Designing a minibinder for ribosomal protein bL27

A surface rich in lysine and arginine, with nonpolar side chains scattered between them, poses a chemical problem: a binder has to cover the greasy parts while compensating any polar group that it cuts off from water. The target here is large ribosomal subunit protein bL27, and the binder is a 70-residue minibinder.

Target sequence: MATKKSGGSSCNGRDSAGRRLGIKKNGKVIPGNIIVRQRGTKFHPGRNVGMGKDHTIFAKIEGWVKFRKSVNKKTFIDILPADNIQVSA

Starting binder sequence: HNRIEVEIYPGIREINGRPHIYFPGEAVKIDENGNVTRRPFILLMPPGTSQDEAIEAIDARMDEIFDELQ

The predicted pose of the binder on its target:
Amino acid sequence: MATKKSGGSSCNGRDSAGRRLGIKKNGKVIPGNIIVRQRGTKFHPGRNVGMGKDHTIFAKIEGWVKFRKSVNKKTFIDILPADNIQVSA
Amino acid sequence: HNRIEVEIYPGIREINGRPHIYFPGEAVKIDENGNVTRRPFILLMPPGTSQDEAIEAIDARMDEIFDELQ
């Protein structure tokens, strides 16, 4: 089910243009967007976020990036789904 | 138990006509009685801030706010 993409490219995160956060003007990302490039695991993948072999953090879904840190001092990156971003309970 | 989470939502905002990396965030503390304390904050970085600098600033700011809420 998950392989409808006809991209064909296998250069995952390796051909990125420089070292910067993959931030859109409004903080939104789409699947495959690189969120953080890092050499180690400063940030950890959380919900809807993946990490490549080079420790690059990337989005798995469309949505908004959120960094969170809890009592264990680890910082995780989550993606809040775009269709759930409205906190309209 | 106390529960503390610090969240940051990266973005870009124009200030004085120049784009800045703009990280609004919120620290939320829920104490053992269920009382909620919220502390909004903004981490603002000039254009051209490197990824390494941004990462370190995010981590340091979250730690500072985490300590303030304890």

All structures and binding outcomes below come from computation, and none has been measured. Each design is built from, and compared with, the parent sequence, meaning the best one so far. Swaps always refer to binder residues. The first parent sequence is the starting binder, which has no reliably predicted position on the target.

1. Q: What does I55D, in the binder's helix, do? A: It is computed to be neutral. A branched hydrocarbon gives way to a negative charge, but the binder cannot be placed with confidence before or after, so contacts offer no explanation. The parent sequence keeps I55.

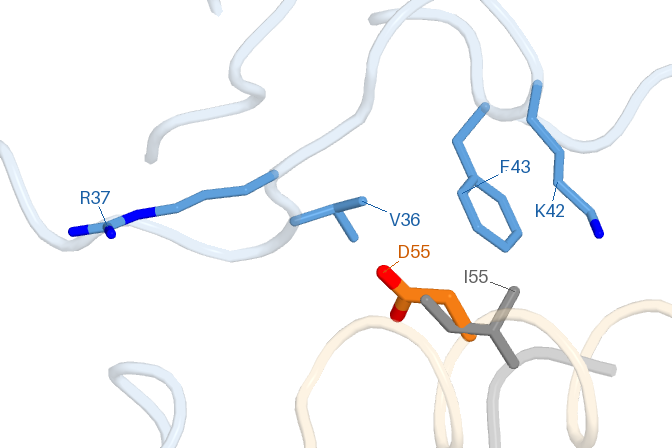
The I55D swap, with the old side chain in gray, the new one in orange, and target V36, R37, K42 and F43 in blue. In every panel, a dashed line is a polar contact in that particular model; the text counts only contacts that most of the models share.

2. Q: How does the binder fare with I21V in its second strand and E56D and D59F in its helix? A: It matches the parent sequence in silico. Two side chains shorten and an acid becomes aromatic, yet the docking remains uncertain. None of these swaps is carried forward.

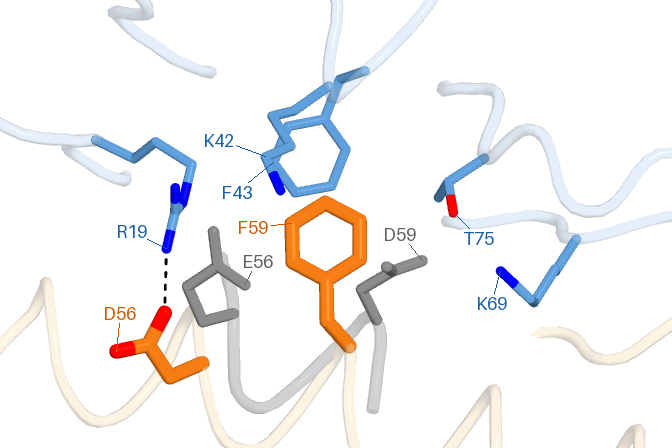
D59F and E56D, shown with target R19, K42, F43, K69 and T75.

3. Q: What follows from E7S and Y9D in the first strand? A: The pair is predicted to be harmless, with no gain. The model does place this design, with binder D9 against target K66 and binder S7 grazing target K66, F67 and R68. These contacts bring no computed advantage, and the parent sequence stands.

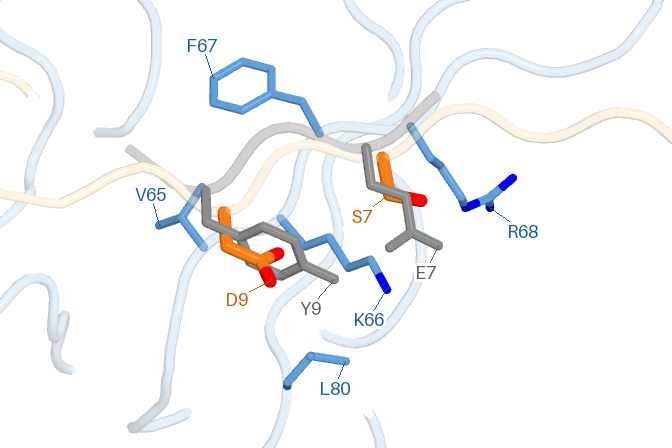
Y9D and E7S, shown with target V65, K66, F67, R68 and L80.

4. Q: What is the effect of E56Q in the helix? A: The computed result is about the same. The amide removes a negative charge at similar size, and binder Q56 finds no lasting partner on the target. The swap is set aside.

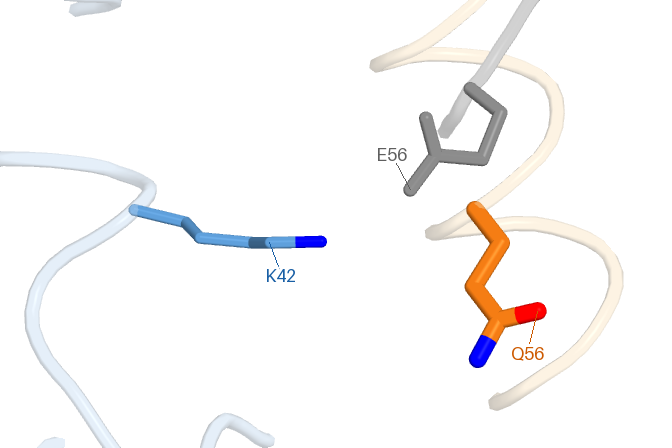
E56Q, shown with target K42.

5. Q: How does D63E, farther along the helix, compare? A: It performs on a par with the parent sequence in silico. The acid gains a methylene and keeps its charge, and neither version has a dependable docked structure to interpret. Binder D63 stays.

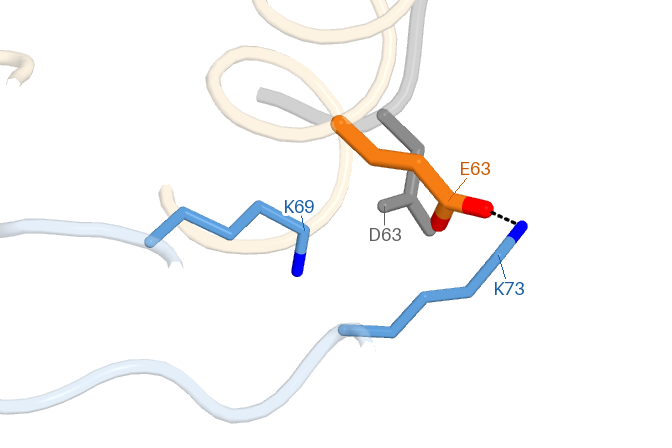
D63E, shown with target K69 and K73.

6. Q: What happens with Y9F in the first strand and D59N in the helix? A: Together they are computed to be neutral. Removing a hydroxyl and a negative charge leaves the binder's placement unresolved, and the parent sequence is unchanged.

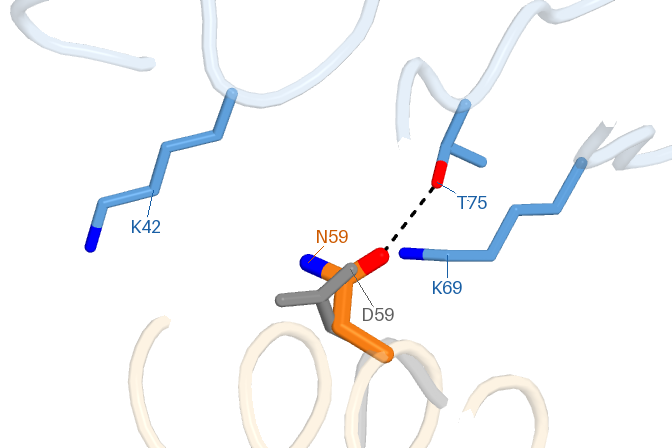
D59N, shown with target K42, K69 and T75.

7. Q: What comes of I8A and Y9F in the first strand, with I58L in the helix? A: This design outperforms the parent sequence in silico by a wide margin. A defined interface appears: binder A8 hydrogen-bonds backbone to backbone with target F67, binder F9 rests on target K66 and L80, and binder L58 lies against target F67. A small residue at position 8 may let the strands pair while leucine fits beside the aromatic ring, though no swap is isolated. All three enter the new parent sequence.

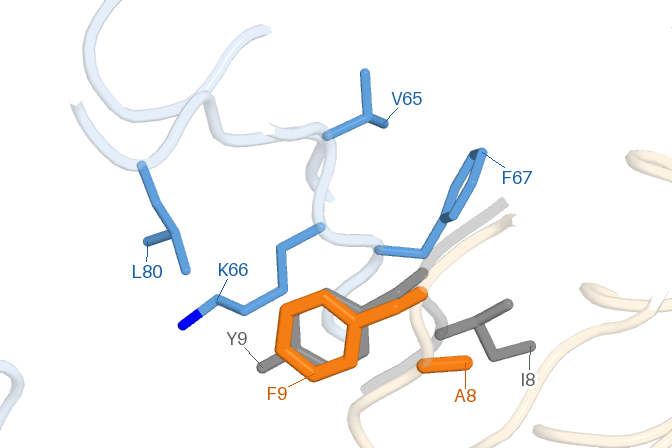
Y9F and I8A, shown with target V65, K66, F67 and L80.

8. Q: What do E7Y in the first strand and D59M in the helix do? A: They are computed to be unfavorable. Binder Y7 lies on target K66 and R68 but lacks the glutamate's salt bridge to K66. Binder M59 still meets target F43, but gives up the aspartate's salt bridge to target K69 and hydrogen bond to target T75. Binder I55 also trades target V36 for L21. The lost polar bonds at position 59 are a plausible, unproven cause, and both swaps are dropped.

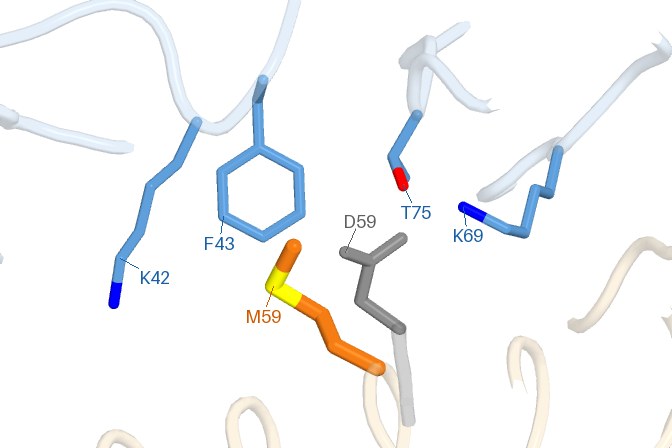
D59M, shown with target K42, F43, K69 and T75.

9. Q: How does A8Q in the first strand fare alongside Q51L and L58M in the helix? A: The set is predicted to be very harmful. Binder Q8 keeps the backbone bond to target F67, and binder M58 still touches that residue. Binder position 51 shifts from target I23 to L21, and binder M62 loses target F67 and R68, although binder D59 gains a salt bridge to target K42. Bulk at position 8 or loss of the amide at 51 may unsettle the fit. Nothing is kept.

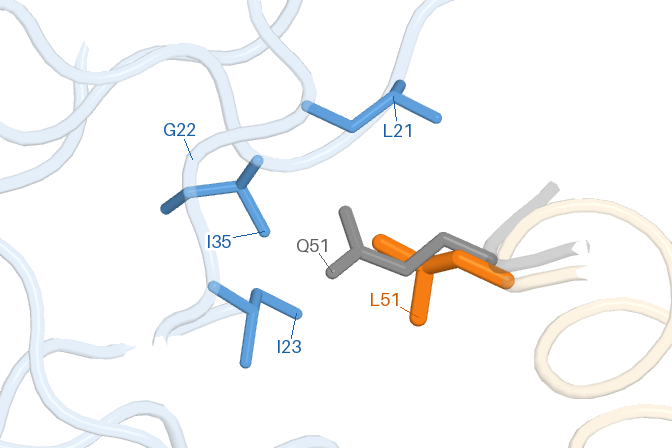
Q51L, shown with target L21, G22, I23 and I35.

10. Q: What does the charge reversal E56K in the helix do? A: It is predicted to be harmless. The salt bridge to target K42 disappears, and binder K56 has no stable partner. Elsewhere, binder F23 reaches target F67 and binder Q51 and D52 gain bonds to the target backbone, while binder E5 and F66 lose target R68 and K69, respectively. The bridge appears dispensable, but without a gain the parent sequence retains E56.

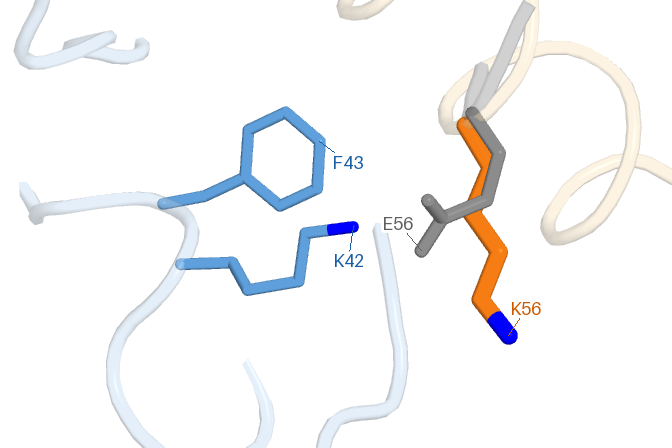
E56K, shown with target K42 and F43.

11. Q: What is the result of E7R in the first strand with D52N in the helix? A: The pair is computed to be favorable. Where binder D52 only brushes target R37, N52 settles against target V36 and R37 and hydrogen-bonds to the R37 backbone. Binder R7 lies along target K66 and R68, replacing a salt bridge to K66 with neighboring positive charges. Binder F23 gains contact with target F67, and binder Q51 bonds to the backbone of target I34. The N52 amide, a natural hydrogen-bond donor, may outweigh the repulsion. Both swaps join the parent sequence.

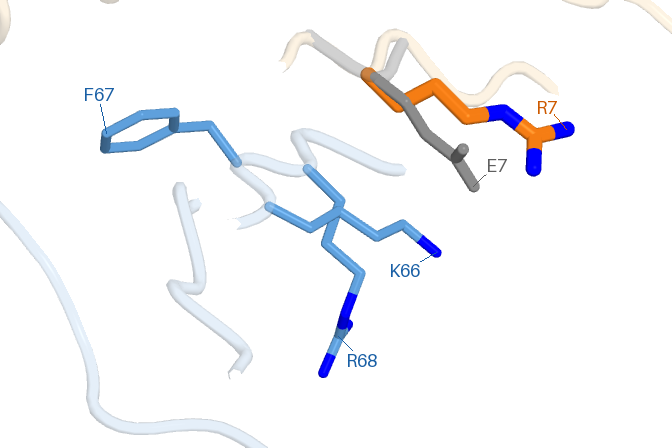
E7R, shown with target K66, F67 and R68.

12. Q: How do A8Q in the first strand and Q51I and I55F in the helix compare? A: This design badly underperforms in silico. Isoleucine cannot reproduce the hydrogen bonds from binder Q51 to the backbone of target I23, I34 and I35, and meets target R20 and L21 instead. Binder F55 keeps its predecessor's partners and adds target L21. Binder Q8 retains its backbone bond to target F67, but binder V6 loses its own to target K69, and binder R7 and F23 leave target R68 and F67, respectively. Crowding and lost hydrogen bonds may both contribute. The parent sequence stands.

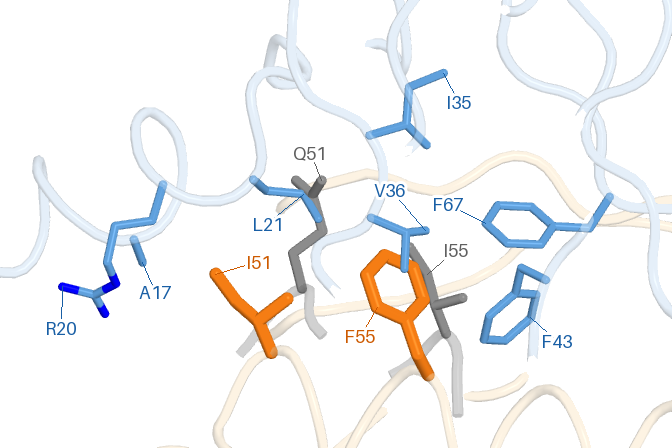
I55F and Q51I, shown with target R20, L21, I35, V36, F43 and F67.

13. Q: What happens with R7V in the first strand, G48E in a loop and Q51W in the helix? A: The combination is computed to be neutral. Binder V7 still touches target K66 and R68, without the repulsion, and position 48 stays disengaged. Binder W51 keeps a hydrogen bond to the backbone of target I35 and covers target L21, I23 and F67. That may offset the other lost glutamine bonds and the packing lost by binder F23 and N52. The swaps are not adopted.

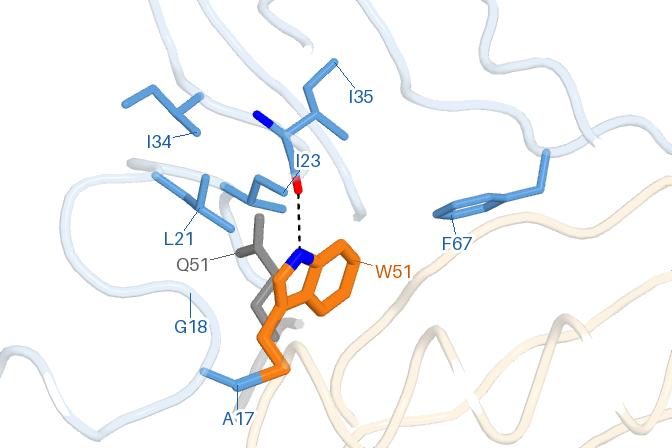
Q51W, shown with target L21, I23, I34, I35 and F67.

14. Q: What follows from E5M in the first strand, F23P in the second and Q51G in the helix? A: They are predicted to be severely harmful. In the parent sequence, binder E5 touches target R68, binder F23 touches target F67, and binder Q51 bonds to the target backbone. Now the binder cannot be placed reliably at all. Proline can disrupt a strand and glycine can loosen a helix, so the fold itself may suffer. All three are discarded.

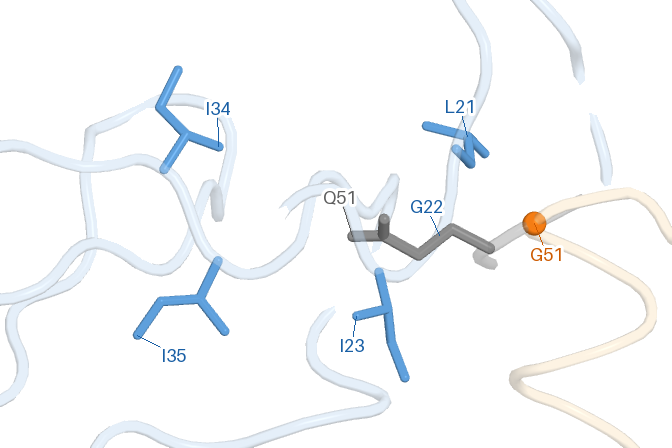
Q51G, shown with target L21, G22, I23, I34 and I35.

15. Q: What does P10M in the first strand do? A: It is predicted to be helpful. Binder M10 keeps proline's contacts with target I23 and V65, gives up target F67, and adds a backbone-to-backbone hydrogen bond with V65. Proline has no backbone NH, so supplying one probably extends the strand pairing, even though binder I12 loses its backbone bond to target K25. The parent sequence takes M10.

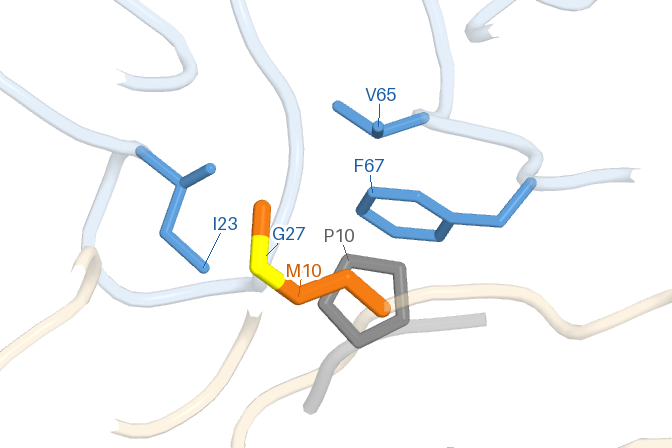
P10M, shown with target I23, G27, V65 and F67.

16. Q: How do E5W in the first strand and N52W in the helix fare? A: The design underperforms the parent sequence in silico. Binder position 5 goes from skimming target R68 and K69 to resting on target S70. Binder W52 only grazes target V36 and R37, and the asparagine's bond to the R37 backbone is gone. This spot seems to suit a compact amide better than a large ring, although the swaps are not separated. Neither is kept.

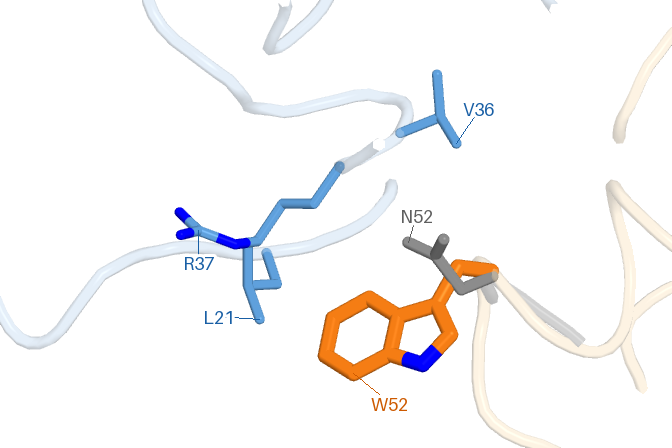
N52W, shown with target L21, V36 and R37.

17. Q: What is the effect of G11S in the first strand? A: It makes little difference in silico. Binder G11 scarcely reaches target G27, and serine makes no persistent contact, so there is apparently little to lose or gain. The parent sequence keeps glycine.

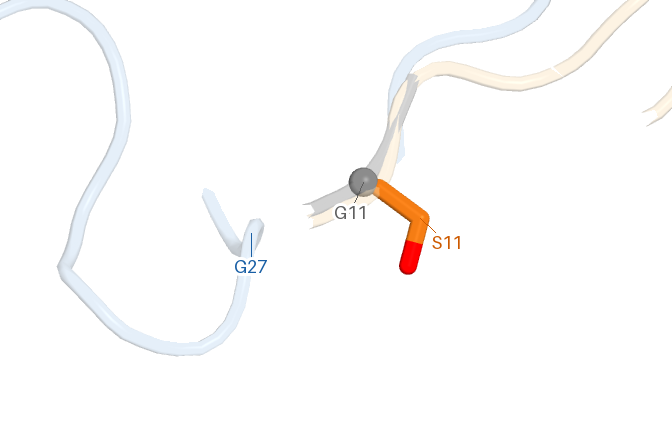
G11S, shown with target G27.

18. Q: What comes of N2D in a loop, with R7E and I12V in the first strand? A: The set is predicted to be harmless, and it is not carried forward. Binder position 2 stays out of the interface, and binder V12 keeps target I23 and K25 while adding G27. Binder E7 restores the salt bridge to target K66 with no net benefit. This hints, without proving it, that D52N matters more than E7R in design 11.

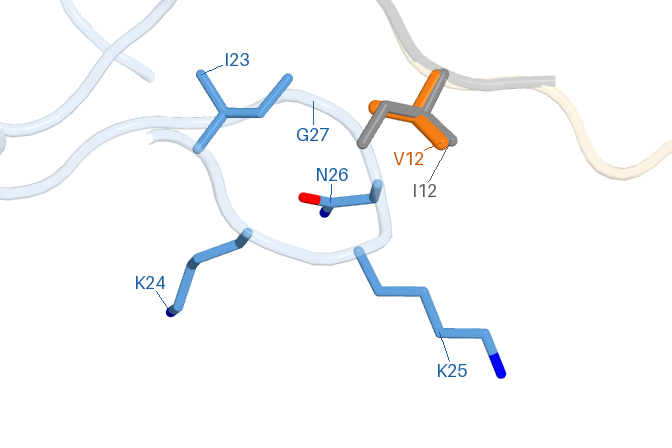
I12V, shown with target I23, K24, K25, N26 and G27.

The best overall is design 15, which carries E7R, I8A, Y9F, P10M, D52N and I58L and far outperforms the starting binder in silico, with a confidently modelled interface.

Final binder sequence: HNRIEVRAFMGIREINGRPHIYFPGEAVKIDENGNVTRRPFILLMPPGTSQNEAIEALDARMDEIFDELQ

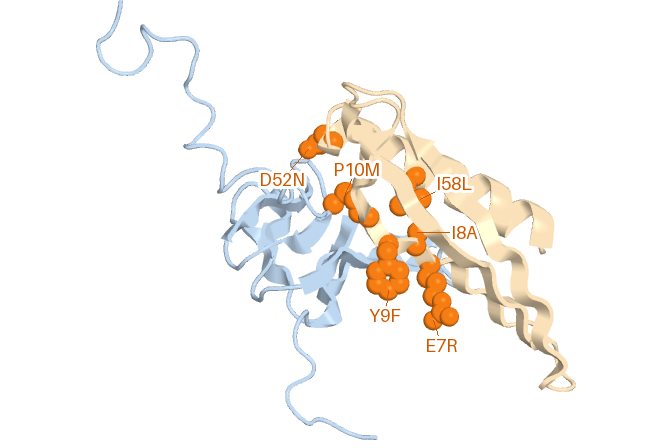
The whole final complex, with the target in pale blue, the binder in pale orange, and side chains that differ from the start as orange spheres.

What does this target want from a binder? The predictions favor a strand that pairs with the target's own, with binder V6, A8 and M10 bonding to the backbones of target K69, F67 and V65, respectively. Position 10 appears to need a free backbone NH and position 8 a small side chain, while binder F9 covers target K66 and L80. Position 7 seems to accept either charge.

They also favor a nonpolar center, with binder F23, I55, L58 and M62 gathered around target F67, and I55 reaching target I35, V36 and F43. Beside it, amides at binder positions 51 and 52 bond to the target backbone, although tryptophan at 51 is tolerated in one combination. Farther along the helix, binder acids D59, D63 and D67 meet target K69 or K73, and binder F66 covers target S70, V71 and K73.

The changes to avoid, all inferred from designs with several swaps, are a larger side chain at binder position 8, proline at 23, a residue without a side-chain hydrogen-bond donor at 51, a bulky ring at 52, and loss of the acid at 59.